User: What surface of the target does the binder cover?

Reply: It covers a patch of loops and strands on an ASCH domain-containing protein from Bacillales, where nonpolar side chains lie among basic ones. All structures and outcomes here are computed, not measured.

User: The target sequence is: MKCLTIRQPWATLIALGEKQLETRSWQTAYRGELAIHAGMGIDTTACRQEPFKSALARHGFTVDNLPRGAIIATSRLAGCYEVTQAAADEGWPGGNELVFGDYAPGRYAWKLEDVTALARPIPAKGRLSFWEYPVLEGEQ

The starting design, a 72-residue minibinder, is: QRFFSYEELRRLFRQFPNFEEFIEYIYKELSKEFGLSIEEIEEEFDEAFEEDGDDDDLEAFIRYVEEFMKNQ

The two are predicted to dock like this:
Amino acid sequence: MKCLTIRQPWATLIALGEKQLETRSWQTAYRGELAIHAGMGIDTTACRQEPFKSALARHGFTVDNLPRGAIIATSRLAGCYEVTQAAADEGWPGGNELVFGDYAPGRYAWKLEDVTALARPIPAKGRLSFWEYPVLEGEQ
Amino acid sequence: QRFFSYEELRRLFRQFPNFEEFIEYIYKELSKEFGLSIEEIEEEFDEAFEEDGDDDDLEAFIRYVEEFMKNQ
Repeated sequence: MKCLTIRQPWATLIALGEKQLETRSWQTAYRGELAIHAGMGIDTTACRQEPFKSALARHGFTVDNLPRGAIIATSRLAGCYEVTQAAADEGWPGGNELVFGDYAPGRYAWKLEDVTALARPIPAKGRLSFWEYPVLEGEQ
Repeated sequence: QRFFSYEELRRLFRQFPNFEEFIEYIYKELSKEFGLSIEEIEEEFDEAFEEDGDDDDLEAFIRYVEEFMKNQ
């Protein structure tokens, strides 16, 4: 299972459907299944600020109960878009998405679709870039 | 002793089709230079990544390479 590690609270915002674009300095041609791994890192300043605080609170989350060091959702990586100067000047993507990412020109926005939160997070150590989590038949 | 400079790492990055292949190349070169296994190098970089708050942007990765080489 291909995984991507994301800092909190952004990983949980994705799992909850509050965030659908992941921003990175690097692009990818990969498309397909992508597990969302919540890393050990938490931006506590972000967690206390709007709109992060309210978005989390709607689902019962605070800085104190965010999952860490675990796969928390599955998704599909559906697109990878370069942030152009024109898009940045227009304030694309707008709304909470703009606040939930870094949309400086030359960065990339990755569209995540079909996001499904796991009922039980899978403990795992995070790694750089894409990484593989071994999938066992029948969870053995 | 062979070192990667900041400018060299940025130039090399542009030669790879994706971040994964760039990382794999760097790990292989560090393994040859310092006589460590790929697994040992991966573990050190994964630890640096976690300590840096799960930052895997290119600039962060370059810092991890520089710190790794400094500590050898």

In the first candidate, D56→W replaces a binder loop residue that forms a salt bridge with target R24 and hydrogen-bonds to W26 and the S129 backbone. Predicted gain, loss or no change?

Reply: A large predicted loss. The tryptophan only rests against target L128, probably a poor exchange for the aspartate's charge pairing and hydrogen bonds. The starting design remains the running best.

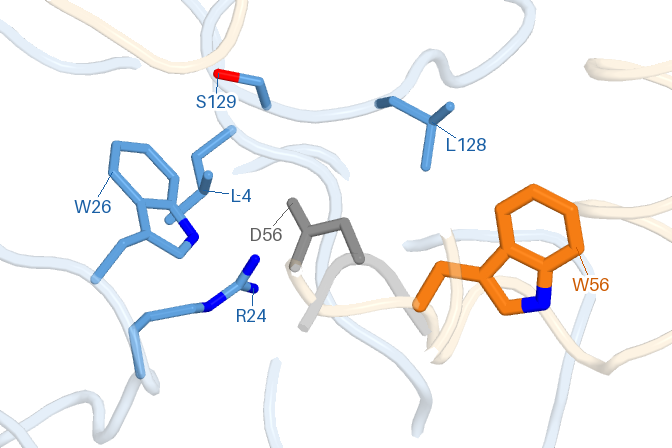
D56→W near target R24, W26, L128 and S129, with the old side chain gray, the new orange and target residues blue. Each close-up shows one of several predicted models, with close polar atoms joined by dashes; only those that persist from model to model count as bonds in the text.

User: Binder E8 in helix 1 has no steady contact, while E43 in helix 3 pairs with target K125. How do E8→G and E43→D together affect recognition?

Reply: Predicted recognition is essentially the same. Neither new residue holds a contact, suggesting that this salt bridge is dispensable. Neither replacement is kept.

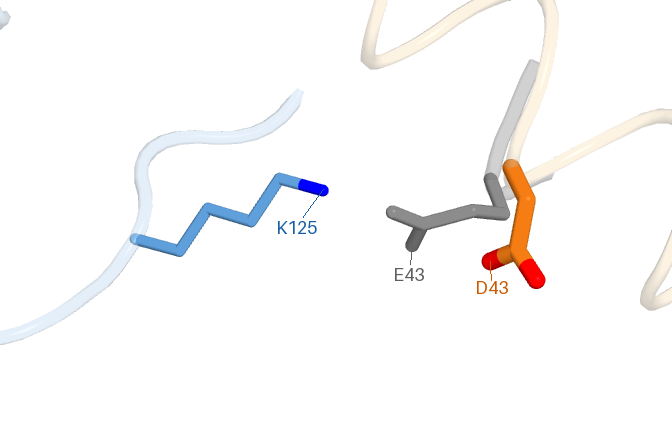
E43→D beside target K125.

User: Binder F45 in helix 3 lies against target L128. Is F45→E predicted to be the better binder?

Reply: No, far worse. The glutamate only grazes L128 and the binder shifts. A charge probably suits this nonpolar spot poorly.

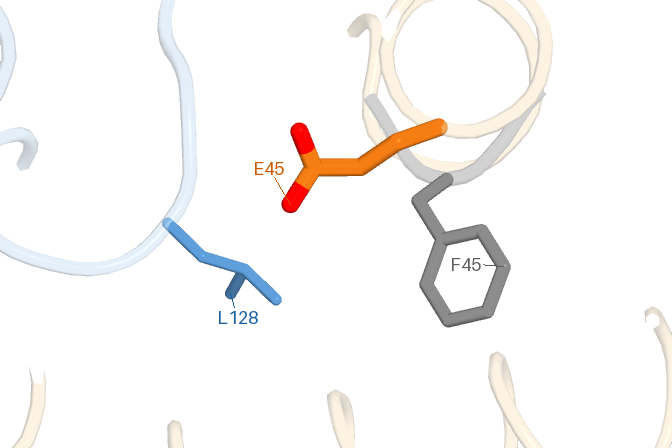
F45→E beside target L128.

User: Binder E50 in helix 3 touches target M40. Loop residue D54 touches T5, R7 and G39 and hydrogen-bonds to the M40 and G41 backbone. Summarise the consequence of E50→W with D54→Y.

Reply: Reduced binding is predicted. W50 adds contact with target K125, but Y54 merely brushes R7 and the binder moves. The lost hydrogen bonds may matter, though neither replacement is isolated.

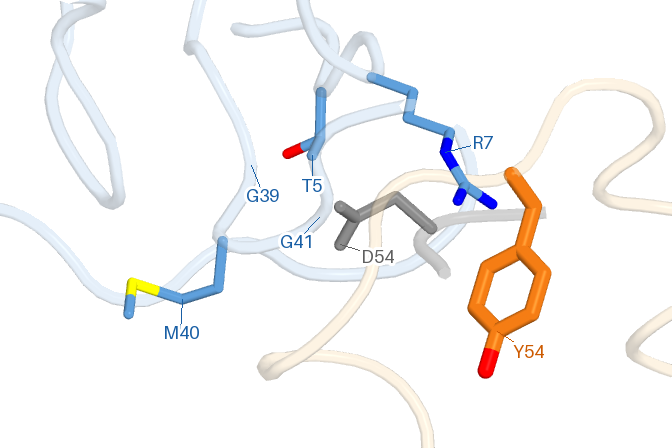
D54→Y near target T5, R7, G39, M40 and G41.

User: Binder F49 in helix 3 nestles against target T5, G126, R127 and L128. Is F49→M going to bind worse?

Reply: Yes, worse in the prediction. Methionine retains only L128, and the binder shifts. A flexible chain apparently cannot span this surface as a flat ring does.

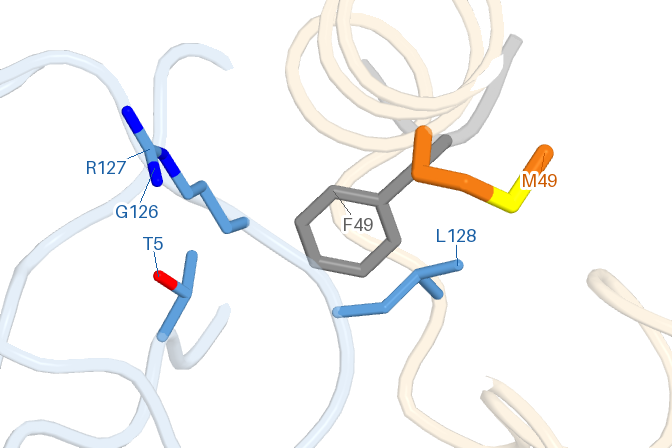
F49→M near target T5, G126, R127 and L128.

User: Binder D46 in helix 3 pairs with target R127 and hydrogen-bonds to the L128 backbone. Is D46→V, with F49→L at that same ring position, a gain in affinity?

Reply: No, predicted affinity falls. V46 touches R127 but can form neither polar bond, L49 reaches only L128, and the binder shifts. Either replacement could contribute.

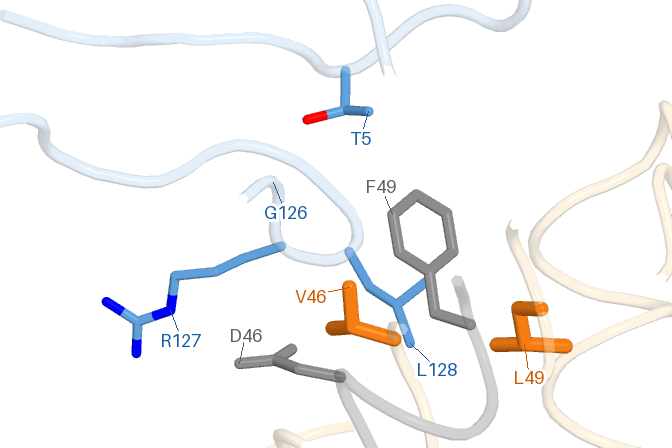
F49→L and D46→V near target T5, G126, R127 and L128.

User: Binder E42 in helix 3 also forms a salt bridge with target R127. Gain, loss or no change from E42→V?

Reply: A predicted loss. Valine makes no lasting contact, so the missing charge pair is a plausible cause.

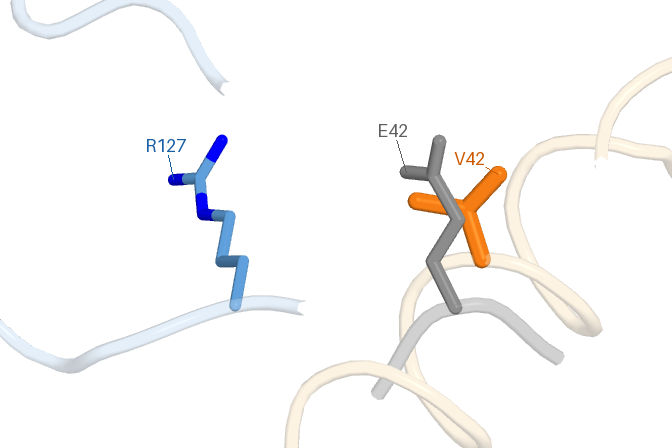
E42→V beside target R127.

User: How does recognition respond to F49→I with D54→E, which changes both binder residues lying against target T5?

Reply: It is predicted to suffer. I49 touches only target L128, and E54 hardly reaches R7. Keeping nonpolar character and charge seems insufficient without the shapes, though the two effects cannot be separated.

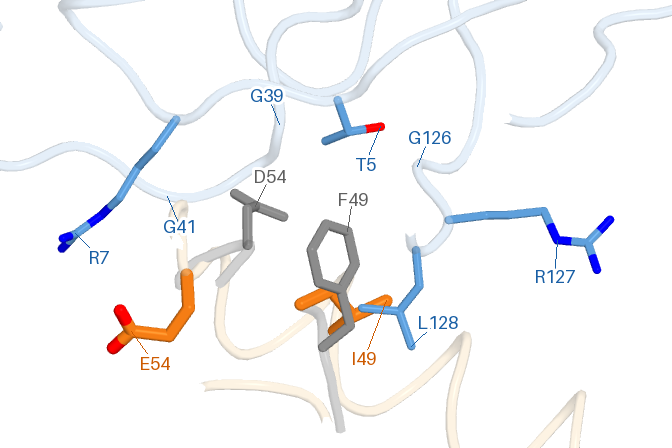
F49→I and D54→E near target T5, R7, G39 and L128.

User: Binder F19 in helix 2 rests on target W26 and S129. Is F19→R, with F49→L beside target L128, predicted to be better?

Reply: No, far worse, and the binder has no reliable placement, so new contacts cannot be read. Losing both rings while adding positive charge near a basic surface may be responsible.

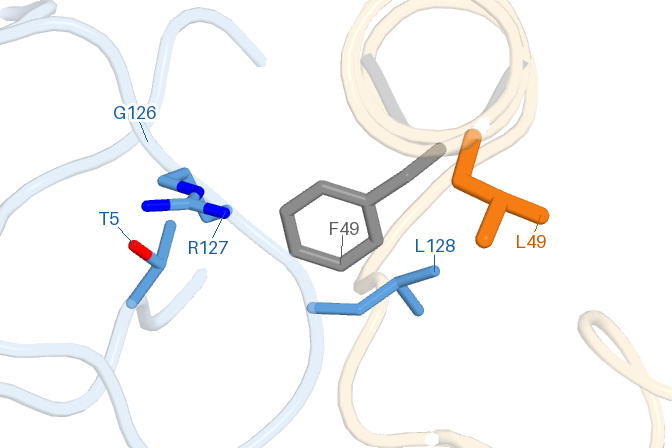
F49→L, laid onto the running best's pose, near target T5, G126, R127 and L128.

User: Binder E20 in helix 2 pairs with target K2 and touches F130, while E42 pairs with R127. Summarise E20→H with E42→Y.

Reply: Predicted binding is reduced. H20 skims target S129 and F130, Y42 holds no contact, and the binder moves. Removing both salt bridges probably costs attraction.

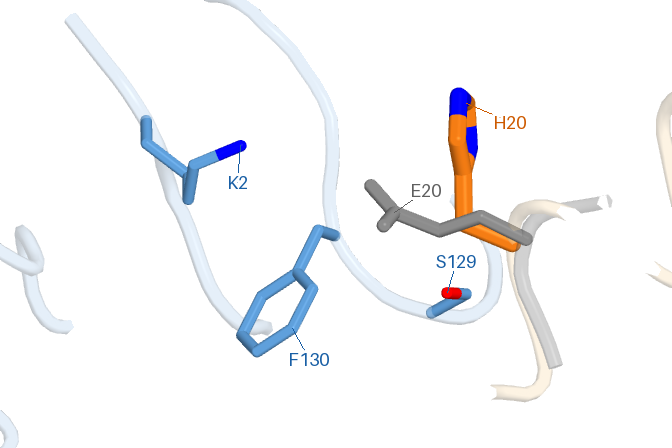
E20→H near target K2, S129 and F130.

User: Will F49→L alone, replacing the ring against target T5 and G126 through L128, bind worse?

Reply: Yes, it is predicted to. Leucine keeps only L128 and the binder shifts. Like methionine and isoleucine, it misses T5, which suggests that reach matters here.

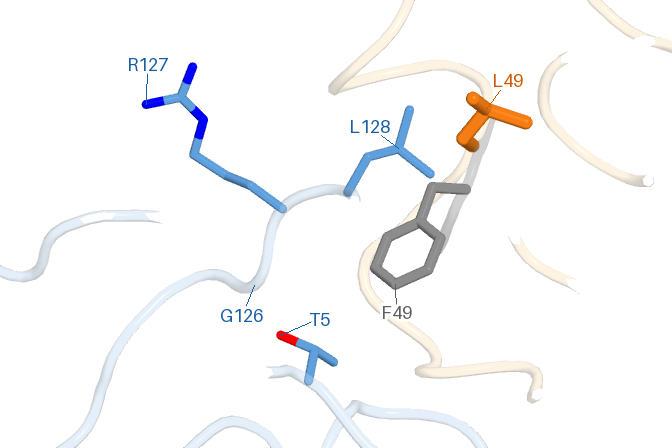
F49→L near target T5, G126, R127 and L128.

User: Binder L58 in helix 4 hydrogen-bonds through its backbone to target S25. Is L58→W a gain in affinity?

Reply: No, predicted affinity drops. The bond survives and the larger ring adds no contact. Neighbouring loop contacts rearrange, but they do not clearly explain the loss.

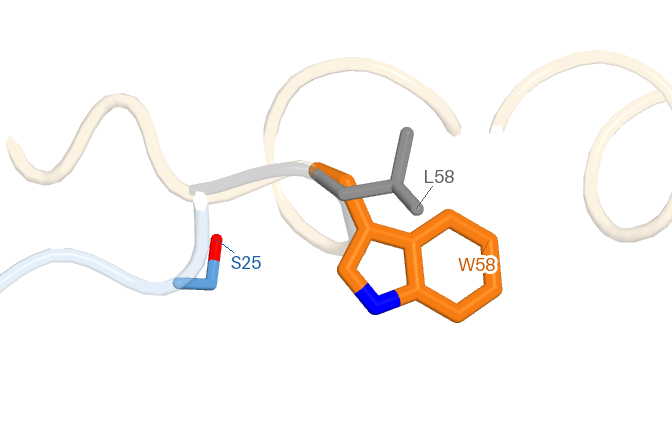
L58→W beside target S25.

User: Binder I23 in helix 2 only grazes target L128 and S129. Gain, loss or no change from I23→M?

Reply: A predicted gain, making this the running best. Methionine settles against both residues, probably because its unbranched chain reaches farther. Binder D56 now pairs with target R107 and D57 with R24, while F45 leaves L128 and D54 leaves T5 and G39.

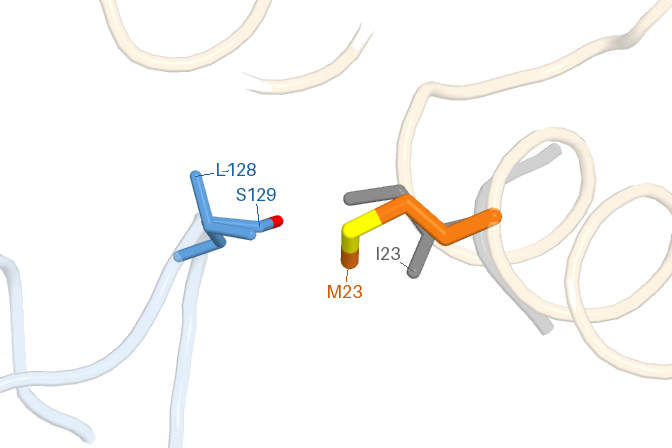
I23→M beside target L128 and S129.

User: In this running best, F49 touches target T5, R127 and L128. Binder D57 in helix 4 pairs with R24, touches L128, and hydrogen-bonds to W26 and the S129 backbone. How do F49→S and D57→F affect recognition?

Reply: Predicted recognition suffers greatly, and no dependable placement emerges. Removing a ring and a polar anchor together is the likely reason. Neither is kept.

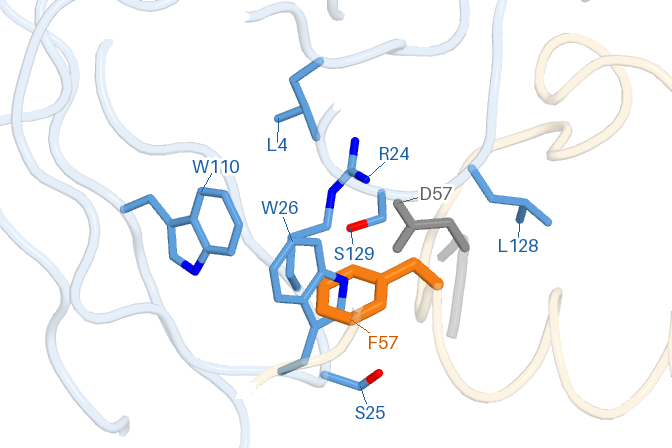
D57→F, laid onto the running best's pose, near target R24, W26, L128 and S129.

User: Binder E50 now touches target M40 and K125, and F49 still lies on T5, R127 and L128. Is F49→Y with E50→Y predicted to be better?

Reply: Yes, and both join M23 in the running best. Y49 retains target T5 and L128. Y50 spreads across H37, M40, G69, K125 and G126, with a backbone hydrogen bond to M40. Keeping one ring and adding another plausibly improves coverage, but neither earns the credit alone.

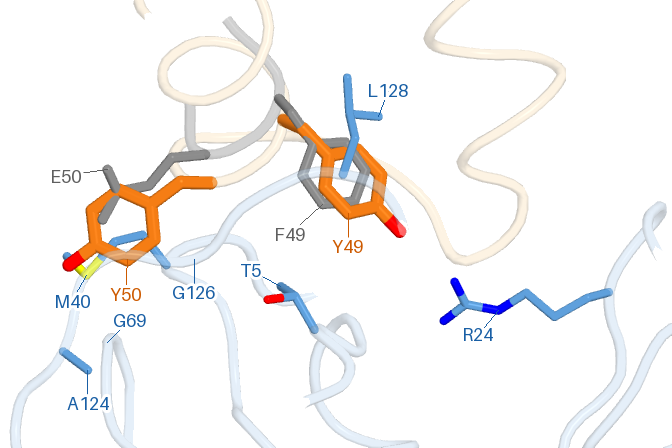
E50→Y and F49→Y near target T5, M40, G69, G126 and L128.

User: Binder I38 in helix 3 and I62 in helix 4 have no steady target contact. Summarise I38→A with I62→M.

Reply: Enhanced binding is predicted, and both are kept. Neither new residue contacts the target steadily. Binder E59 gains target S25 and Y64 leaves L128, but the contacts do not explain the improvement.

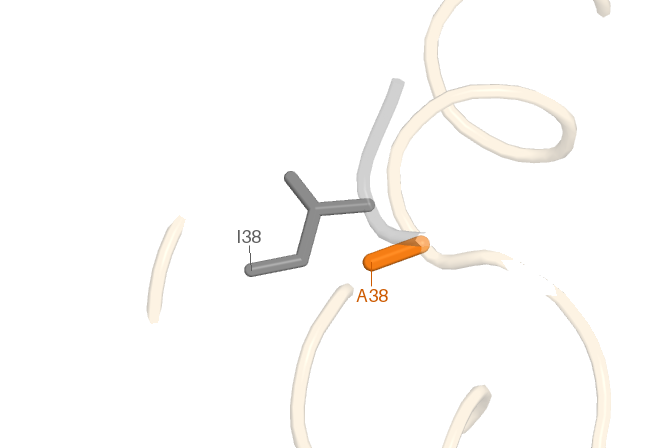
I38→A, with no target residue close enough to draw.

User: Which design is best overall?

Reply: This last candidate, carrying I23→M, I38→A, F49→Y, E50→Y and I62→M. It is predicted to bind far better than the start, with a confidently modelled interface.

Its sequence is: QRFFSYEELRRLFRQFPNFEEFMEYIYKELSKEFGLSAEEIEEEFDEAYYEDGDDDDLEAFMRYVEEFMKNQ

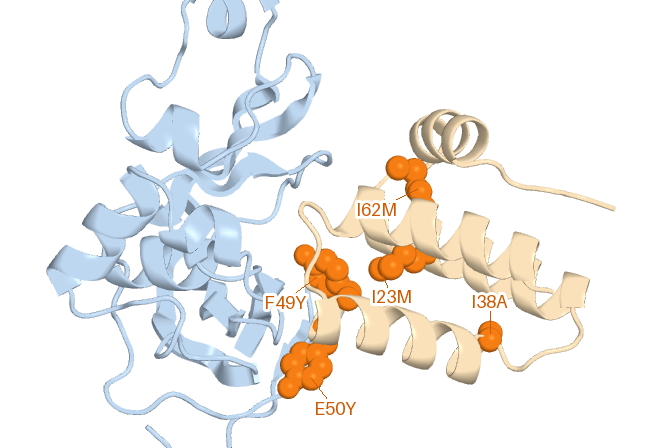
The final complex, with the target pale blue, the binder pale orange and side chains that differ from the start as orange spheres.

User: What does this target want from a binder?

Reply: The predictions favor nonpolar packing bordered by acidic side chains. On the binder, that means an aromatic ring at 49 spanning target T5 and L128, methionine at 23 against L128, and F19 on W26. Tyrosine at 50, beside M40, is favored in combination with Y49. Binder D46, D56 and D57 supply hydrogen bonds and negative charge near target R127, R107 and R24. E42 is worth keeping, whereas E43's salt bridge seems optional.

The predictions disfavor nonaromatic residues at 49, glutamate at 45 and tryptophan at 56 or 58. Replacing F19, E20, D46, D54 or D57 also fares poorly, though only paired replacements support that caution.